Nanobody mutants against a FeoA-like protein

The target is the ferrous iron transporter FeoA-like domain-containing protein.

Target sequence: MKKGIKKLSSLATGKSAVIIEFEKDDLHIKLMEMGCVPGETVKIEKIAPLGDPISIMVAGYNLSLRKTEADHIWVEEI

Starting nanobody, numbered sequentially along the chain: EVQLVESGGRLVRTGGSLRLSCAASGFTLPPNYYGWFRQAPGKEREVVAAIHVDTGIAWHADSVKGRFTISRDNAKNTVYLQMNSLKPEDTAVYYCAALTMNPELGSPTMYWGQGTQVTVSS

Computed backbone of the complex, before any changes:
Amino acid sequence: MKKGIKKLSSLATGKSAVIIEFEKDDLHIKLMEMGCVPGETVKIEKIAPLGDPISIMVAGYNLSLRKTEADHIWVEEI
Amino acid sequence: EVQLVESGGRLVRTGGSLRLSCAASGFTLPPNYYGWFRQAPGKEREVVAAIHVDTGIAWHADSVKGRFTISRDNAKNTVYLQMNSLKPEDTAVYYCAALTMNPELGSPTMYWGQGTQVTVSS
């Protein structure tokens, strides 16, 4: 499962990726309501100095994630 | 007028199988994804499975992996949940949901069906 994929939290600012999988069942309904689902493309817009929060863009919307949330999202970099 | 209409929920025995259907209509723009959610009495609503419309990539919660499969028929605007090896803990009202995303029209919008009851007896 990990070959060719990495954690969303490990992407650098400006990089884009496709969401592949979630590490835990703890998929937040709010994240899904904002479009953070497998198959969707995300782009890292900004990472705060301590690595938390992480601002991403999905389908033209900005979303702010905790690093702990991003640690559980597996992506494939484009 | 967006409508999501679930069907197929009924009483089944442990170990049985069931297929839920969700007929989608009324969208002016295609949804970004469809999902199946469930809520048991006294519990919080939880996501069961989701499918991304443009890519066909599906996701399933760990509690149902290997037993449930979400799928979609593009020609019929219908989403399915195939449920195998059913257990009493799968008893819940199952909801179909869809998300539309268009920044020009405002915030993302999640649409919900009315729900269909699945009961798994021992």

All structures and outcomes here come from computed models of the binding interface, not from measurements.

1. Does G106N, at a CDR3 glycine whose backbone hydrogen-bonds to target Y61, make the nanobody a weaker binder? No, it is predicted to be a stronger one, and this mutant becomes the best design so far. N106 rests against Y61, probably supplying side-chain contact that glycine cannot offer.

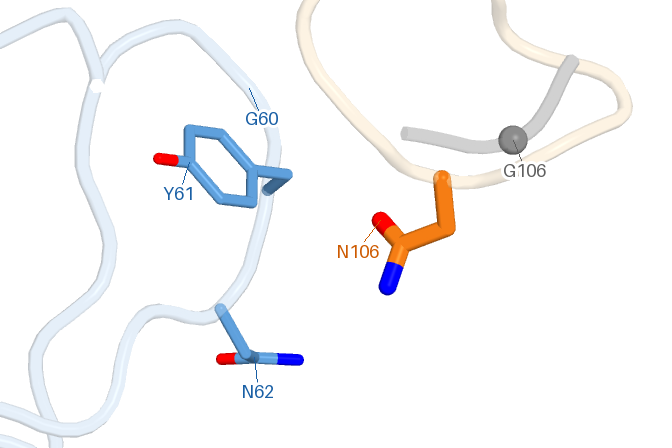
G106N near target G60, Y61 and N62, with the old binder laid onto the new pose, the old side chain gray, the new one orange and target residues blue. In every panel, a dashed line is a polar contact in that particular model; a bond that most other predictions lack is treated as absent in the text.

2. Binder Y33 touches target M32 and V37 and hydrogen-bonds to the M32 backbone, while binder L99 touches target E33 and G35. What is the effect of Y33L with L99F on predicted binding? Strongly negative, so neither is kept. The mutant cannot be placed reliably on the target, leaving no contacts to show which mutation is responsible.

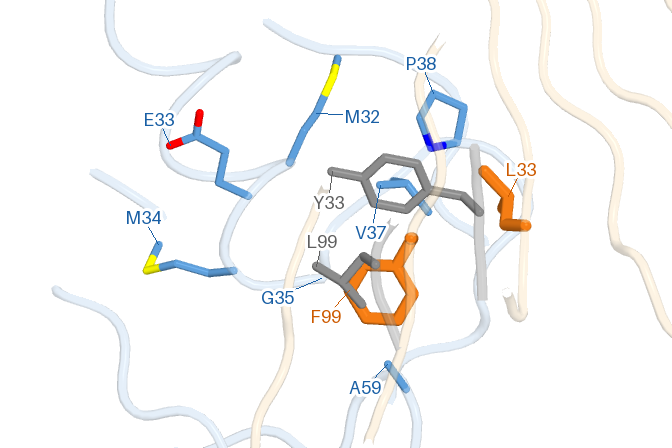
Y33L and L99F with target M32, E33, G35 and V37.

3. In CDR2, H52 lies against target G39 and E40 and hydrogen-bonds to E40. Is binding better after H52I together with Y33I, which replaces the tyrosine on target M32 and V37? No, it is predicted to be far worse, and both are dropped. I33 meets target G35 and V37, and I52 meets V37, G39 and E40. Both hydrogen bonds disappear and binder I57 leaves target P38 and G39, losses that may matter more together than singly.

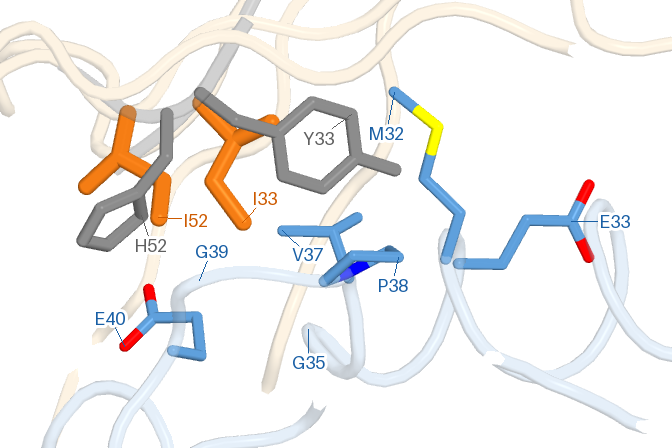
Y33I and H52I with target M32, G35, V37, G39 and E40.

4. Does Y33W, enlarging the CDR1 ring that sits on target M32 and V37, sacrifice binding strength? No, predicted strength is about the same, and the best design so far keeps its tyrosine. Tryptophan reproduces both contacts and the hydrogen bond to the M32 backbone, which likely explains the tie.

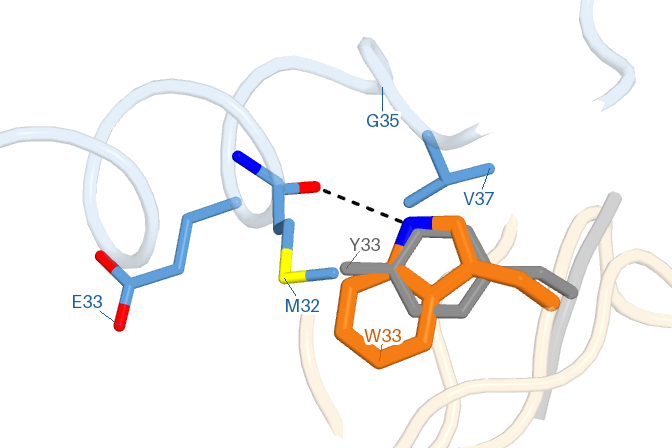
Y33W beside target M32, E33, G35 and V37.

5. Binder S107 only grazes target Y61. Does S107T, paired with Y33I at the contact with target M32 and V37, reduce affinity? Yes, predicted affinity falls sharply, and the pair is discarded. The model gives no dependable binding arrangement, so contacts cannot explain the fall or assign it to either mutation.

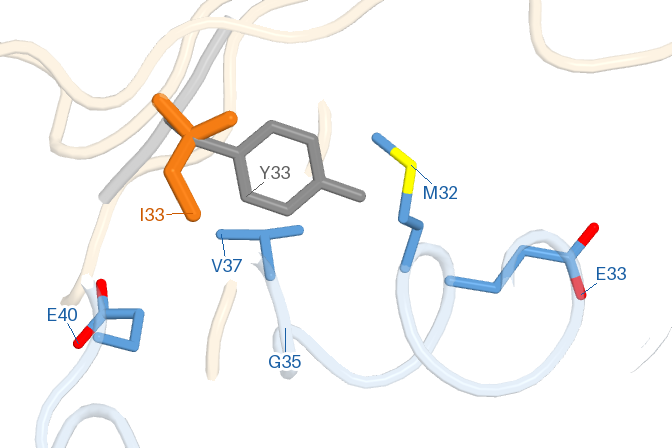
Y33I with target M32, G35, V37 and E40.

6. Binder N32 brushes target E40 and A59, and binder M101 leans on target Y61. Is binding preserved in the N32K, M101V mutant? Preserved and improved, by prediction, so both join G106N in the best design so far. K32 and V101 each contact target A59, and V101 retains Y61. Binder R45 gains target I29 and N106 gains target N62, while P108 loses target M34. A closer fit around A59 may help, but neither mutation can be credited alone.

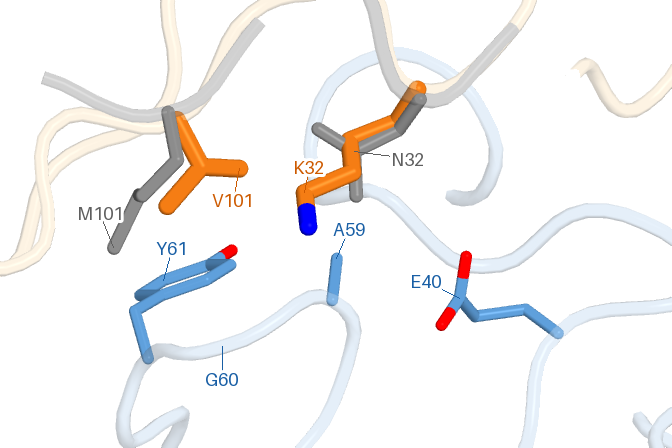
N32K and M101V near target E40, A59, G60 and Y61.

7. Binder N106 now touches target Y61 and N62 and hydrogen-bonds to the N62 backbone. Does N106D make the nanobody a weaker binder? Yes, weaker in the model, so asparagine stays. Aspartate makes the same contacts, which therefore do not explain the result. One possibility is the cost of partly burying a negative charge against this strand.

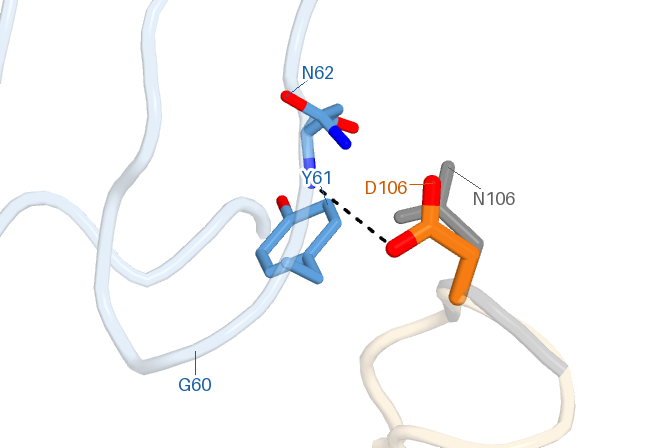
N106D beside target G60, Y61 and N62.

8. Binder T55 hardly reaches target G39, and binder P108 rests on target Y61. What is the predicted effect of T55V with P108V on binding? Neutral, and neither is carried forward. V55 remains peripheral and V108 keeps Y61, though binder R45 loses target I29. Valine seems able to supply much the same small nonpolar surface as proline.

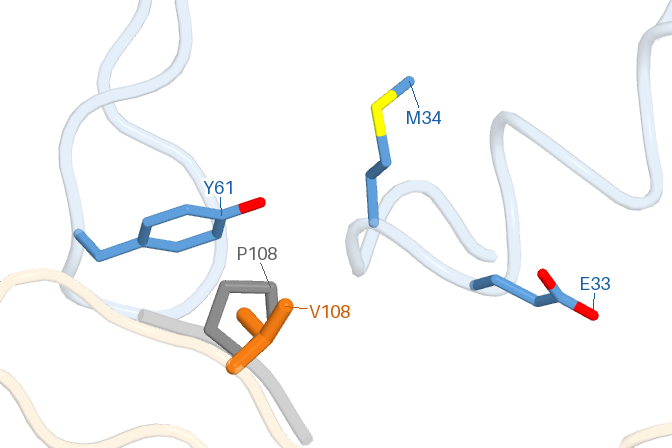
P108V with target E33, M34 and Y61.

9. Is binding better after H52N and S107T, which replace the histidine on target G39 and E40 and the serine skimming target Y61? No, it is computed to be much worse, and both are rejected. N52 scarcely reaches G39 and E40 and lacks the hydrogen bond, while T107 stays marginal. Binder W59 also loses target E21 and F22. Poorer packing at position 52 is a plausible cause, although S107T may contribute.

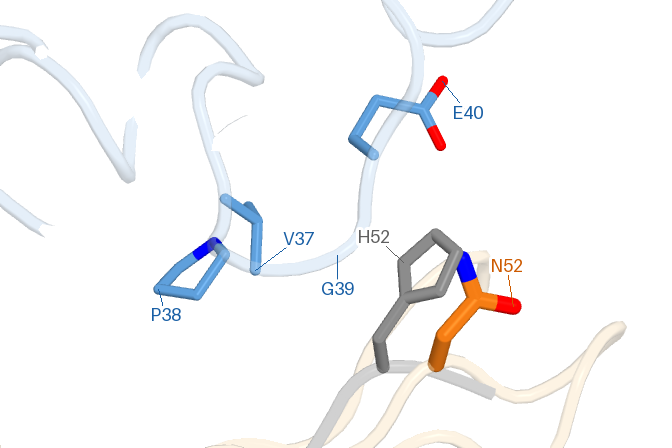
H52N near target V37, P38, G39 and E40.

10. In CDR2, W59 spreads over target F22, H28, M32 and P38 and hydrogen-bonds to E21. Does W59L sacrifice binding strength? No, modelled strength is roughly preserved, though without a gain tryptophan stays. Leucine keeps only M32 and P38, suggesting that nonpolar cover here matters more than the ring's full reach or its hydrogen bond.

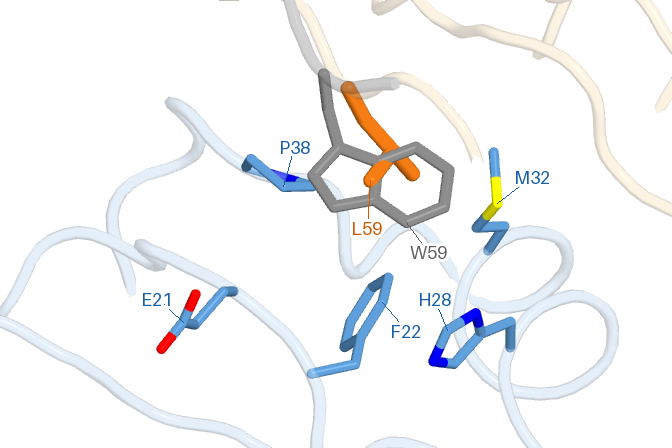
W59L among target E21, F22, H28, M32 and P38.

11. Do Y33L and S107F, replacing the tyrosine on target M32 and V37 and the serine at the edge of target Y61, reduce affinity? Yes, predicted affinity drops greatly, and neither is kept. L33 holds only V37, and F107 still makes little contact with Y61. The nanobody shifts, gaining a hydrogen bond from its W112 to target E33 but losing the one from its W59 to target E21. Leucine may fit this site poorly, though its effect is not isolated.

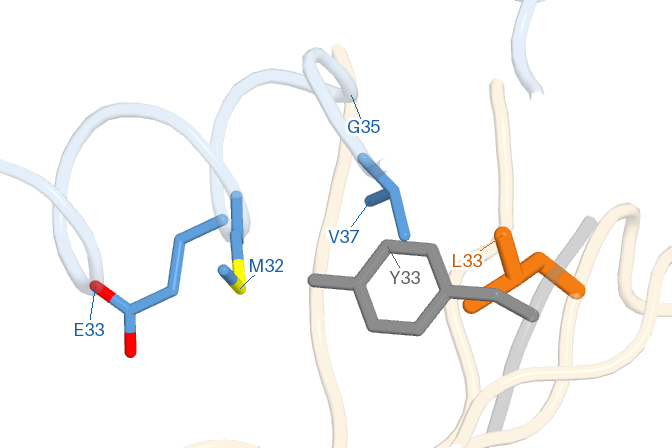
Y33L beside target M32, E33, G35 and V37.

12. In CDR3, P103 lightly touches target G60 and M110 lies against target E33. Is binding preserved in the P103S, M110F mutant? No, predicted binding is reduced, and both are left behind. S103 hydrogen-bonds to the G60 backbone and F110 adds target M32, but binder Y33 loses its packing on M32 and binder K32 leaves target A59. The new contacts may come at the expense of more useful ones.

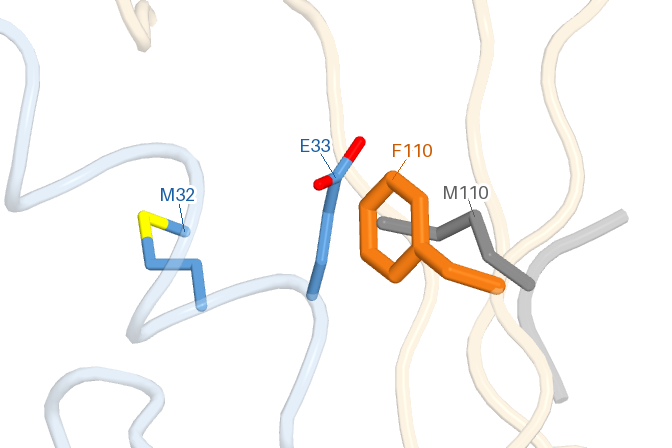
M110F with target M32 and E33.

13. Binder Y33 still touches target M32 and V37 and hydrogen-bonds to the M32 backbone. Does Y33I alone make the nanobody a weaker binder? No, a stronger one by prediction, and it enters the best design so far. I33 gives up the hydrogen bond but fits against target M32, G35 and V37. Binder F37, V47 and H52 gain target M32, L27 and V37, respectively, so repacking may outweigh the contacts lost. The earlier Y33I mutants carried a second mutation and lacked K32 and V101, and either difference could explain their poor showing.

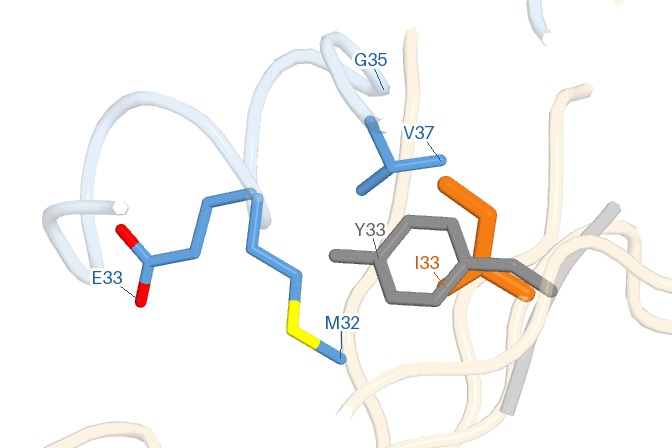
Y33I beside target M32, E33, G35 and V37.

14. What is the effect on binding of P103D, at a proline that just brushes target G60? Strongly negative in the prediction, so proline stays. D103 hardly touches G60 either, but binder I33 trades target M32 and G35 for E40, and binder V47 loses target L27. The local contact explains little. Proline may hold CDR3 in shape, or the added charge may be unfavorable.

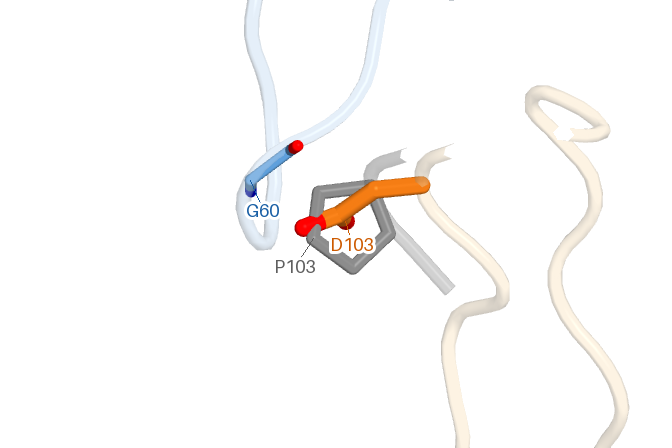
P103D near target G60.

15. Binder W59 now covers target F22, L27 and P38 and hydrogen-bonds to D25. Is binding better after W59G, or not? It is predicted to be far worse, and tryptophan is retained. Glycine only skims target P38 and G39, the nanobody moves, and binder K32 and I33 lose target A59 and M32, respectively. Given the earlier tolerance of leucine, this position probably needs nonpolar bulk.

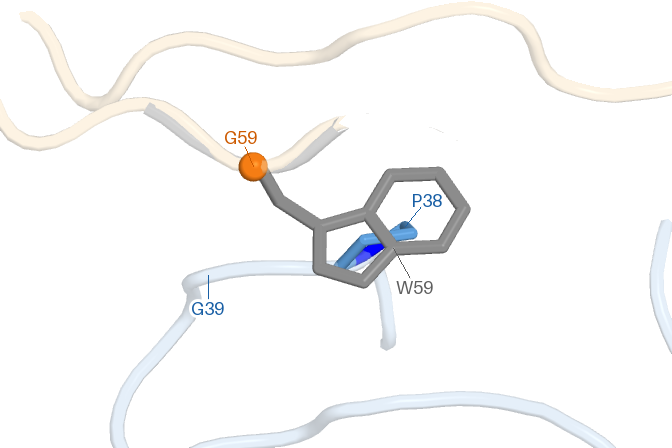
W59G near target P38 and G39, with the old binder laid onto the new pose.

16. Binder H52 touches target V37, G39 and E40 and hydrogen-bonds to E40, whereas binder E104 has no consistent partner. Does H52I with E104A sacrifice binding strength? No, computed strength is about the same, and the best design so far is unchanged. I52 keeps the packing without the hydrogen bond, and A104 remains unengaged. Binder I57 loses target P38, and binder K65 loses its salt bridge to target D25. Filling position 52 may matter more than hydrogen bonding in this background.

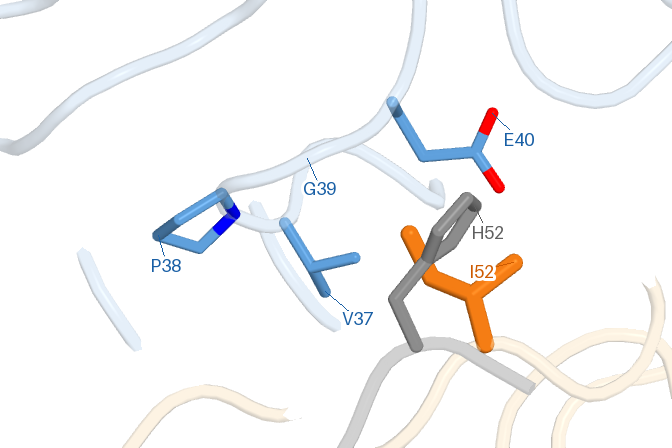
H52I with target V37, P38, G39 and E40.

17. Binder K32 contacts target A59, and binder L99 contacts target E33. Does K32M with L99V reduce affinity? Yes, the predicted loss is large, and neither is adopted. The new methionine keeps A59 and adds target G35, while V99 meets target M32 instead of E33. Binder A50 loses target M32, and binder W59 loses its hydrogen bond to target D25. The shorter side chain at 99 or the lost positive charge could be responsible.

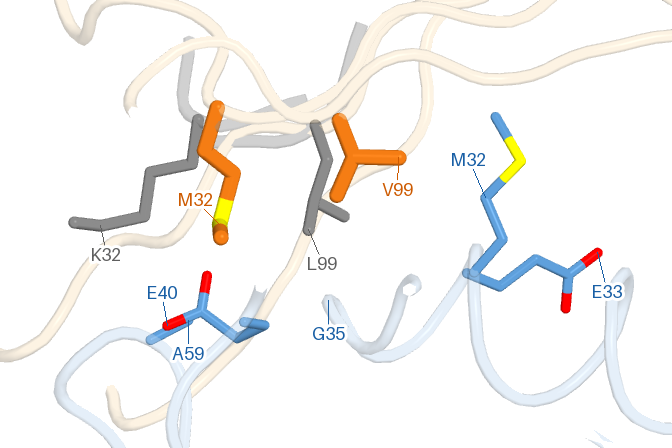
K32M and L99V with target M32, E33, G35, E40 and A59.

The best design overall carries N32K, Y33I, M101V and G106N. Its interface is modelled with confidence, and it is predicted to bind far better than the starting nanobody.

Final sequence: EVQLVESGGRLVRTGGSLRLSCAASGFTLPPKIYGWFRQAPGKEREVVAAIHVDTGIAWHADSVKGRFTISRDNAKNTVYLQMNSLKPEDTAVYYCAALTVNPELNSPTMYWGQGTQVTVSS

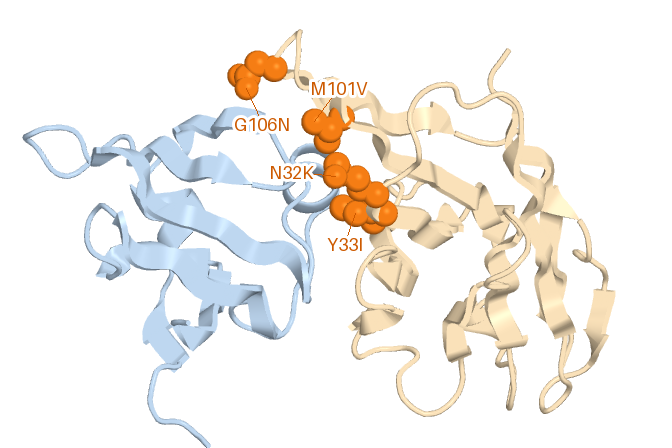
The final complex, with the target pale blue, the binder pale orange and side chains that differ from the start as orange spheres.

The predictions favor nonpolar cover across the target's surface from L27 to G39. Binder I33 sits on target M32, G35 and V37, while binder F37, V47, A50 and W112 gather around the helical I29 and M32. Tyrosine and tryptophan also serve at position 33, and isoleucine's advantage appears only in the design with K32 and V101. In CDR2, the models favor a bulky nonpolar side chain at 59 over target P38, and one at 52 that reaches target G39 and E40, such as histidine or, in some backgrounds, isoleucine.

In CDR3, they favor neutral asparagine at 106 against target Y61 and N62, compact nonpolar residues at 101 and 108 beside Y61, and keeping L99 and M110 against target E33. They disfavor glycine at 59 and aspartate at 103 or 106. Leucine at 33, asparagine at 52, serine at 103, methionine at 32 and replacements at 99, 107 or 110 also merit caution, though these fare badly in double mutants and are never tested alone.